# Designing a minibinder against a bacterial MBL fold metallo-hydrolase

Target, an MBL fold metallo-hydrolase: MSQTQAKPPFTVRVVPVTPFQQNCSIIRAPSGKAAVVDPGGEPEKILQAAKDFNAEIEQIWLTHGHLDHAGGAEAVKRETGAPIIGPHEEDTFWLDEIAGHWAQYGHPGMGEDCKPDKWLHDGDELDLDGIKFQVVYTPGHTPGHVVIYNKDANIAFVGDVLFAGSVGRTDFPRGDQQTLVNSITQKLWPLGDVQFVPGHGPTSSFGRERQSNPFVADKVTGYQGAEKEAPNEIDQKLSKRWQ

Starting binder: EEEPDEDDKEILRLYKLYYGRDLAKYAGKQKKVGPTIEQEPGKLTLSKKDKKFLLKFLYFHRKGVN

A model of the two together, with the target as the first chain:
């Protein structure tokens, strides 16, 4: 296979942080320039991992505004100068309550409220040293959730939309289960069998989860893959642009 | 021999309920995903403060509590 002859377009170091063991990802271009995805806490651990990984963090990318994904973003920005990019502005209310939520449950100082330098929207593009990542708006776990996807490496950073064997919970404020399922089936499954790094737990692929995920496998959702040329009745209701 | 702490068992149960995976499975080396992704090696170790936080958070948010 040709992949044994080609260098990957970037490498990723996954660094679990916070008591939630949230998967912070450091994405490093061949030049050593890097972006960090969801620096949720323990900024010294993240910065040390970047140093060990020979990665110079120059951008911070957020999938959503929960305390364990965005809580260390301001600290990493102070140390690196990297702008905070994302998530979608619908998560502003989460971003404004990070410190309060950590304190409420007995971990004051674990995270800080976050003020992004730039919001992300469906169809936006991120650029790390010429490497392009596509932003996909995927509400349901939170209203401002985005997924960050690179076609060339066939990798997505999905935050808490999808896990190996599960999906993100939808019972927090402004979460919605049908919206989350629609984000997965309408936005993610059509991308193909993409490998993904979730916010928690082990990596997986969209193909594997379509086969066996008890919440979103094809047998549960009725998704028909590449053979889906026209929307079914449910998709017709959703194929109206909800803007 | 020694049984797991009752708090540890409950943390693992609630974590699996909400994230679909046992927290302990993340503690060991994971299989390489491919040439692109490197998992930070190490063991998951939760301090007493971390356990107390997780129990409080996970119980409070049980059954869809806002």
């Amino acid at each position: 296979m040709s992949q044994t002859q080609a260098k990957p377009p970037f490498t990723v170091r996954v660094v679990p942080v916070t008591p939630f063991q949230q998967n912070c990802s450091i994405i490093r271009a061949p030049s050593g320039k890097a972006a960090v995805v969801d620096p949720g806490g323990e900024p010294e651990k993240i910065l040390q991992a970047a140093k060990d990984f020979n990665a110079e963090i120059e951008q911070i990318w957020l999938t959503h505004g929960h305390l364990d994904h965005a809580g260390g973003a301001e600290a990493v920005k102070r140390e690196t100068g990297a702008p905070i990019i994302g998530p979608h502005e619908e998560d502003t209310f989460w971003l404004d309550e990070i410190a309060g939520h950590w304190a409420q449950y007995g971990h004051p100082g674990m995270g800080e409220d976050c003020k992004p330098d730039k919001w992300l929207h469906d169809g936006d593009e991120l650029d790390l040293d010429g490497i392009k990542f596509q932003v996909v708006y995927t509400p349901g776990h939170t209203p401002g959730h985005v997924v960050i996807y690179n076609k060339d490496a066939n990798i997505a950073f999905v935050g808490d939309v999808l896990f190996a064997g599960s999906v993100g919970r939808t019972d927090f404020p402004r979460g919605d289960q049908q919206t989350l399922v629609n984000s997965i089936t309408q936005k993610l499954w059509p991308l193909g069998d993409v490998q993904f790094v979730p916010g928690h737990g082990p990596t997986s692929s969209f193909g594997r989860e379509r086969q066996s995920n008890p919440f979103v496998a094809d047998k549960v959702t009725g998704y028909q893959g590449a053979e889906k040329e026209a929307p079914n009745e449910i998709d017709q209701k959703l194929s109206k642009r909800w803007q | 021999e020694e049984e797991p702490d009752e708090d540890d068992k409950e943390i693992l149960r609630l974590y699996k309920l909400y994230y679909g995976r046992d927290l302990a499975k993340y503690a060991g080396k994971q299989k390489k995903v491919g040439p692109t992704i490197e998992q930070e090696p190490g063991k998951l170790t939760l301090s007493k403060k971390d356990k107390k936080f997780l129990l409080k958070f996970l119980y409070f948010h049980r059954k869809g509590v806002n």

All structures and binding outcomes here are computed predictions, not measurements.

## The strand's approach and the helical contacts

Binder loop residue T36 rests against target P8, F10 and I155 and pairs backbones with V12, while F60, in binder helix 3, touches target Y105. What does T36G+F60H do?

Result: The modelled interface improves, making this mutant the incumbent, the best design so far. G36 loses the packing but keeps the backbone hydrogen bond, and H60 still meets Y105. Threonine's side chain appears dispensable, though neither mutation can be credited alone.

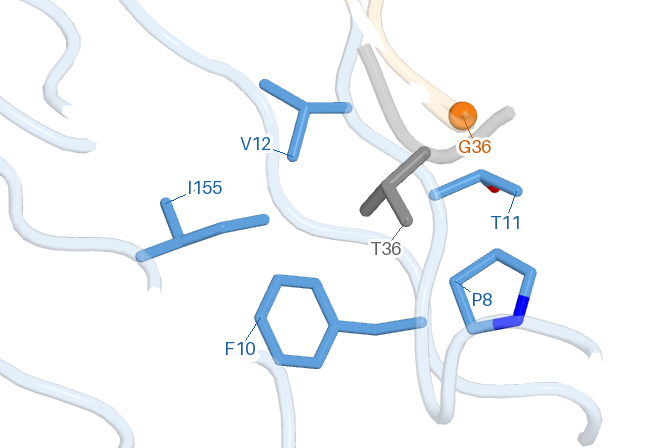
T36G beside target P8, F10, V12 and I155, with the old side chain gray, the new residue orange and the target blue. Dashes in these pictures mark polar contacts in a single prediction; only those that persist from model to model count as bonds in the text.

In binder helix 1, L17 touches target R241, and Y18 touches target R169 and R241. How does L17Y+Y18D fare?

Result: Predicted affinity decreases. Y17 reaches target F163 and S166, but D18 has no lasting contact. Losing the ring against the arginines may outweigh the new packing.

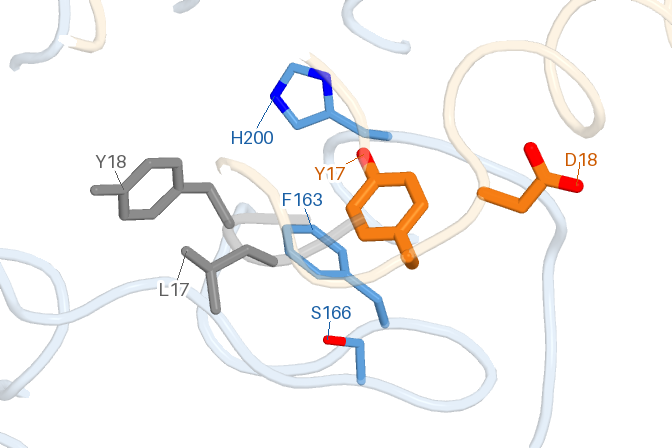
L17Y+Y18D near target F163, S166 and H200, with the old binder laid onto the new pose.

Binder L17 lies against target R241, and K56, in helix 3, against target Y105. What follows from L17W+K56V?

Result: The pair is computed to be unfavorable. V56 still touches Y105, but W17 finds no steady partner, and binder Y18 also loses R241. Tryptophan may fit poorly, although either mutation could be responsible.

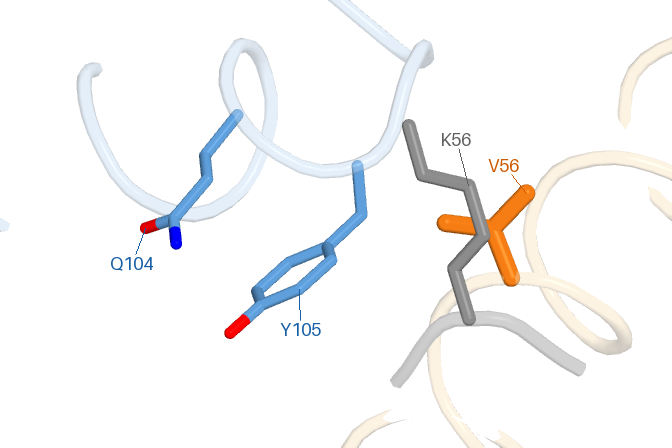
K56V beside target Q104 and Y105.

L58, in binder helix 3, only grazes target F20 and R169. What happens with L58F?

Result: Predicted binding is improved, and the mutation is kept. F58 settles against F20, suggesting that the larger aromatic side chain spans a gap that leucine leaves.

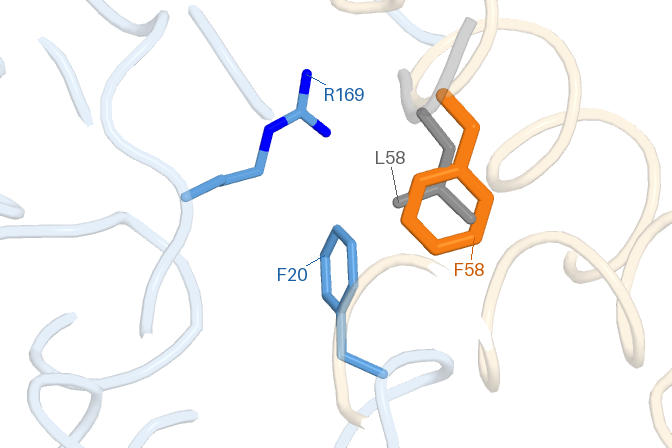
L58F beside target F20 and R169.

## The loops flanking the strand

Binder G34 has no stable target contact, and L46 just brushes target P19 and Q21. What is the effect of G34A+L46F?

Result: Predicted affinity increases, and both mutations join the incumbent. Contacts at these positions stay the same and do not explain the gain. Elsewhere, binder Q39 adds a hydrogen bond to the target G201 backbone and binder H61 packs against target Y105, so the effect may be indirect.

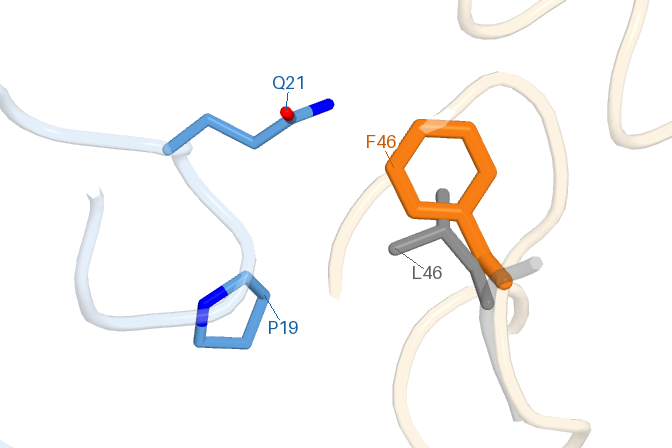
L46F beside target P19 and Q21.

Binder loop residue P35 makes glancing contact with target P8. How does P35Y compare?

Result: Predicted binding is essentially unchanged, so the incumbent keeps proline. Y35 lies along target A6, K7 and P8, but packing near the target's N-terminus apparently adds little.

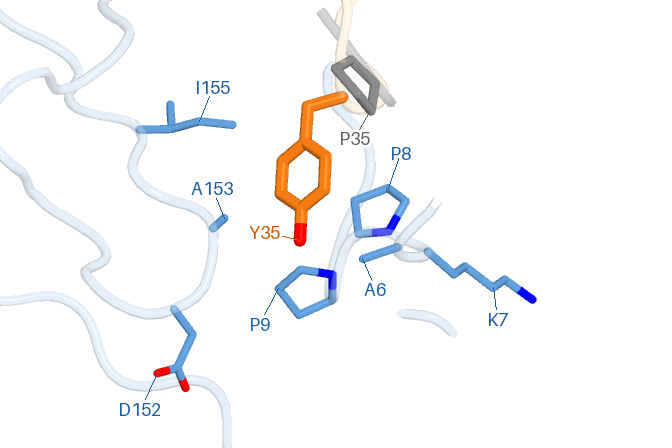
P35Y beside target A6, K7 and P8.

## Helix 3 and the target's aromatic patch

Binder F53 sits among target P19, F20, W102, Y105 and H107. What does adding a hydroxyl through F53Y do?

Result: The mutation is predicted to be harmless, but brings no clear gain and is not kept. Y53 retains the aromatic neighbors and hydrogen-bonds to the target H101 backbone. That may be offset by losing P19 and the bond from binder K56 to target Q104.

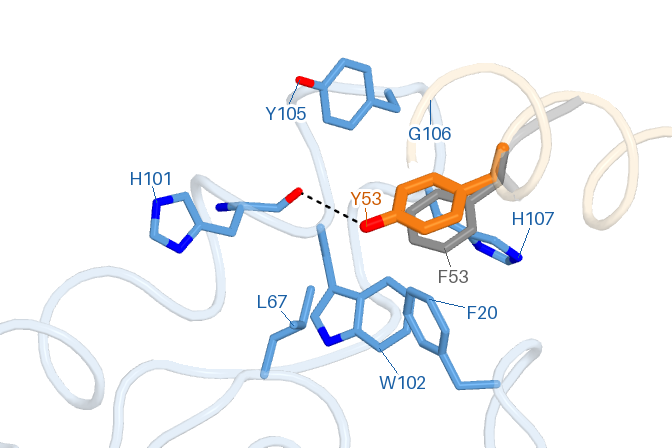
F53Y among target F20, H101, W102, Y105 and H107.

One turn along, binder F57 contacts target F20, Y105 and F172. What comes of F57N?

Result: The modelled interface deteriorates sharply. N57 touches Y105 and bonds to its backbone, but loses F20 and F172, while binder K56, H60 and H61 also lose interactions. A small amide probably cannot replace a ring bridging aromatic residues.

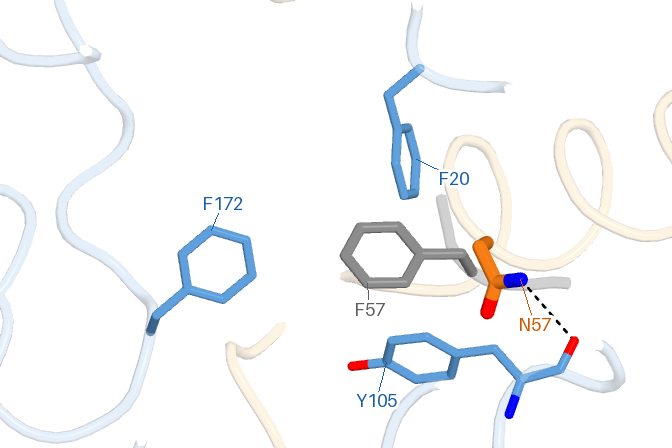
F57N beside target F20, Y105 and F172.

Earlier in this helix, binder D50 rests on target P19 and hydrogen-bonds to target H107. How does D50M fare?

Result: Predicted affinity decreases greatly. M50 touches both residues but loses the hydrogen bond, and binder K49 leaves H107. Nonpolar contact seems a poor substitute for the carboxylate's interaction with histidine.

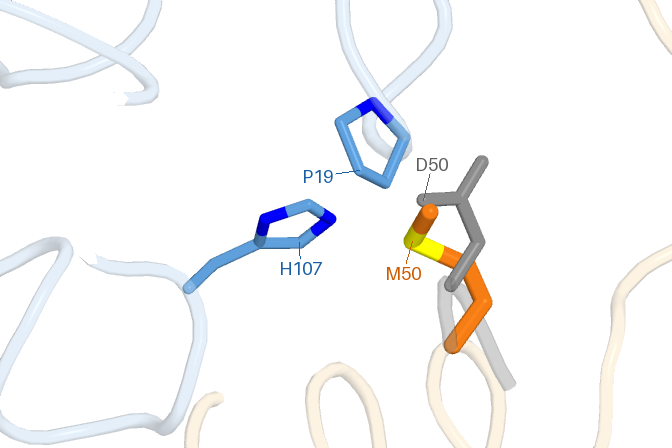
D50M beside target P19 and H107.

## The strand pairing

Binder strand residue Q39 touches target V14 and hydrogen-bonds to N23 and the G201 backbone. Adjacent binder E40 pairs backbones with target V14 and contacts V15 and P16. What does Q39E+E40F change?

Result: Predicted binding is reduced. Both contacts with V14 persist, but E39 loses glutamine's hydrogen bonds, and F40 packs against target R13 instead of V15 and P16. Glutamate's inability to donate hydrogen bonds may contribute, though the mutations are not tested separately.

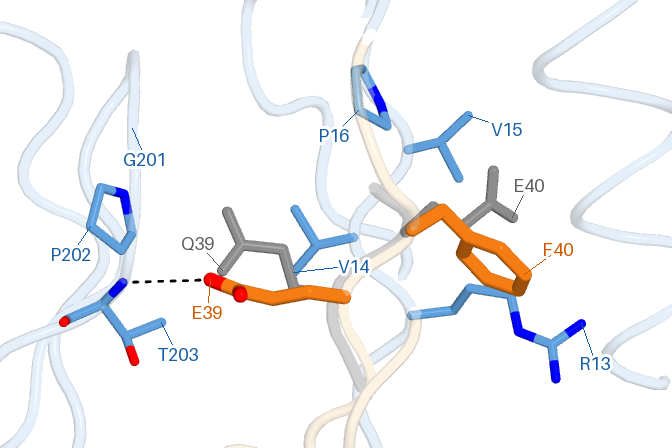
Q39E+E40F near target R13, V14, V15, P16 and G201.

## The target-facing sides of helices 1 and 3

Binder F57 spans target F20, Y105 and F172, and binder H60 also leans on Y105. What happens with F57V+H60N?

Result: This mutant is computed to be strongly unfavorable. V57 keeps F20 and Y105 but misses F172, N60 makes no steady contact, and binder F58 loses F20. As with F57N, a smaller residue at 57 may unsettle the cluster, although H60N could share the blame.

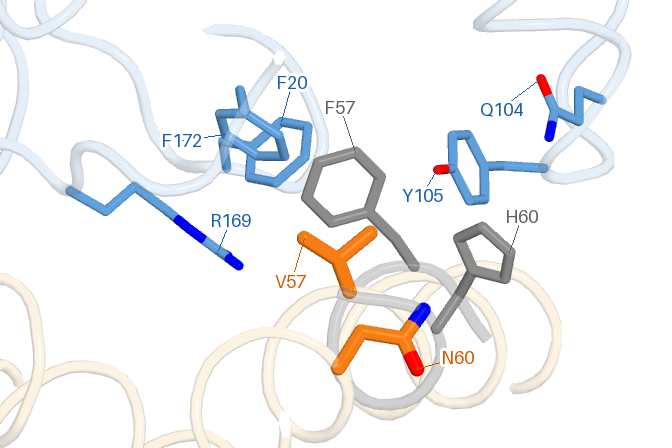
F57V+H60N near target F20, Y105 and F172.

F58, in binder helix 3, lies against target F20. What is the effect of F58E?

Result: The mutation is predicted to be very harmful. The binder cannot be placed reliably, so its new contacts are unknown. A plausible cause is the cost of burying a charge beside a hydrophobic ring.

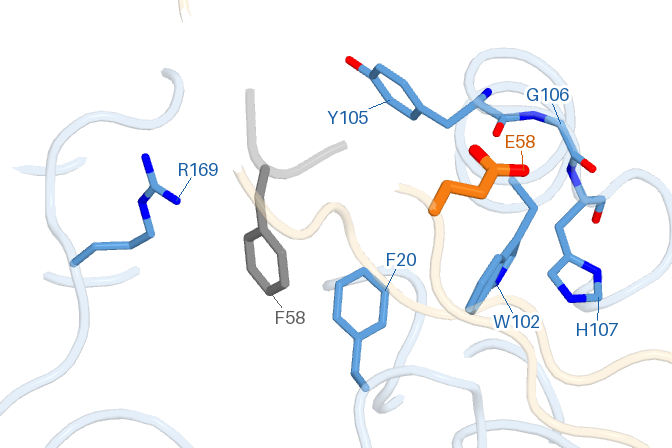
F58E laid onto the earlier design's pose, near target F20, Y105 and R169.

Y19, in binder helix 1, contacts target F163 and H200, while K49, in helix 3, touches target H107. How does Y19R+K49A compare?

Result: Predicted binding is greatly reduced. R19 forms a salt bridge with target D160 and, through its backbone, a hydrogen bond to target S166, but gives up tyrosine's packing. Binder A49 scarcely reaches H107. The new polar contacts apparently cannot repay the combined losses.

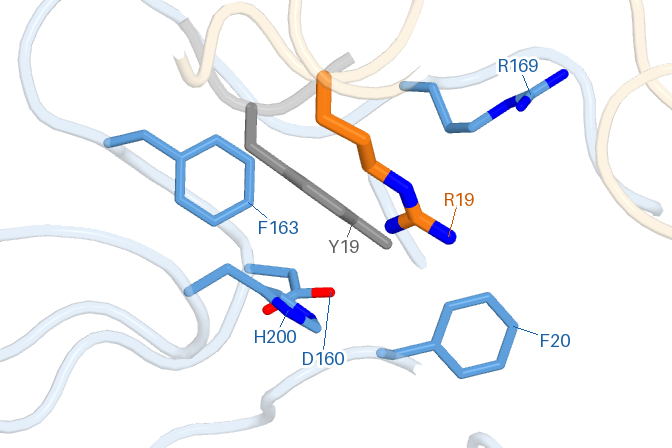
Y19R near target D160, F163 and H200.

Binder D50, in helix 3, touches target P19 and bonds to target H107. What does D50V do?

Result: The modelled interface deteriorates markedly. V50 retains only P19. Valine and methionine differ in shape yet both lose the H107 hydrogen bond, which points to that bond's importance.

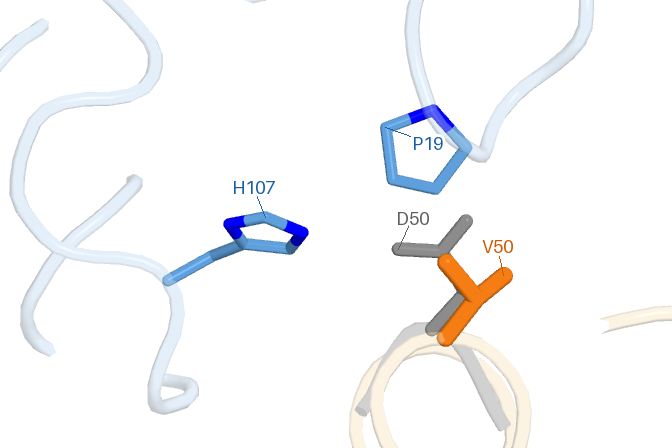
D50V beside target P19 and H107.

H61, late in binder helix 3, packs against target Y105 and F172, hydrogen-bonds to Y105, and bonds through its backbone to target R169. What follows from H61L?

Result: Predicted affinity decreases steeply. L61 keeps only the F172 contact. The site probably needs histidine's ability to pack and hydrogen-bond at once.

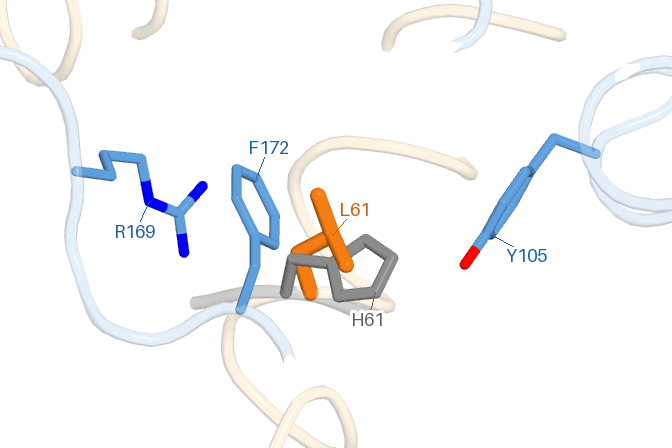
H61L beside target Y105, R169 and F172.

## The loop after the strand

Binder G42 lightly brushes target Q21. How does G42V fare?

Result: The mutation is predicted to be helpful and is kept. V42 rests on target P16, plausibly supplying nonpolar contact that glycine cannot. Farther away, binder N66 gains hydrogen bonds to the target V167 and G168 backbones and touches F215. Binder Q39 loses its bonds to target N23 and G201, so these seem not to be essential.

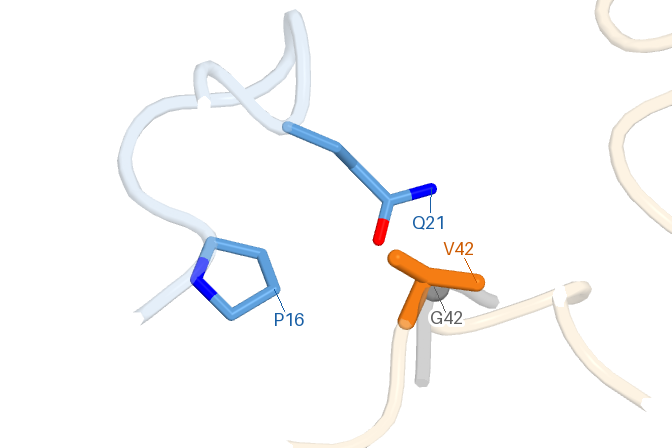
G42V beside target P16 and Q21.

## The whole interface

The best design overall carries G34A+T36G+G42V+L46F+L58F+F60H. Its interface is modelled with confidence, and predicted binding is greatly improved over the start.

Final binder: EEEPDEDDKEILRLYKLYYGRDLAKYAGKQKKVAPGIEQEPVKLTFSKKDKKFLLKFFYHHRKGVN

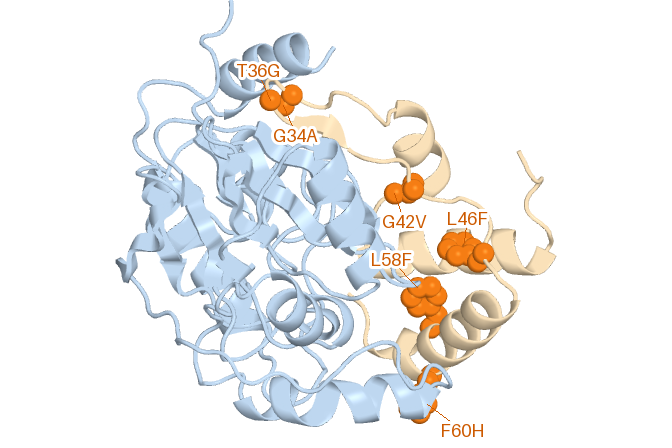
The final complex, with the target pale blue, the binder pale orange and side chains that differ from the start as orange spheres.

The predictions favor a binder helix that presents aromatic rings at 53, 57 and 58 to the patch around target F20 and Y105. Phenylalanine suits all three, and 53 also tolerates tyrosine. Polar partners flank these rings: aspartate at binder 50 for target H107, and histidine at 61 for target Y105.

Elsewhere, the models favor backbone pairing of binder 36, 38 and 40 with target V12 and V14, plus valine at 42 against target P16. Binder tyrosines 18 and 19 seem worth keeping, though that evidence comes from paired mutations.

The predictions argue against shrinking binder 57, placing a negative charge at 58, or making 50 or 61 purely hydrophobic. A new contact seldom appears to compensate for losing one of these anchors.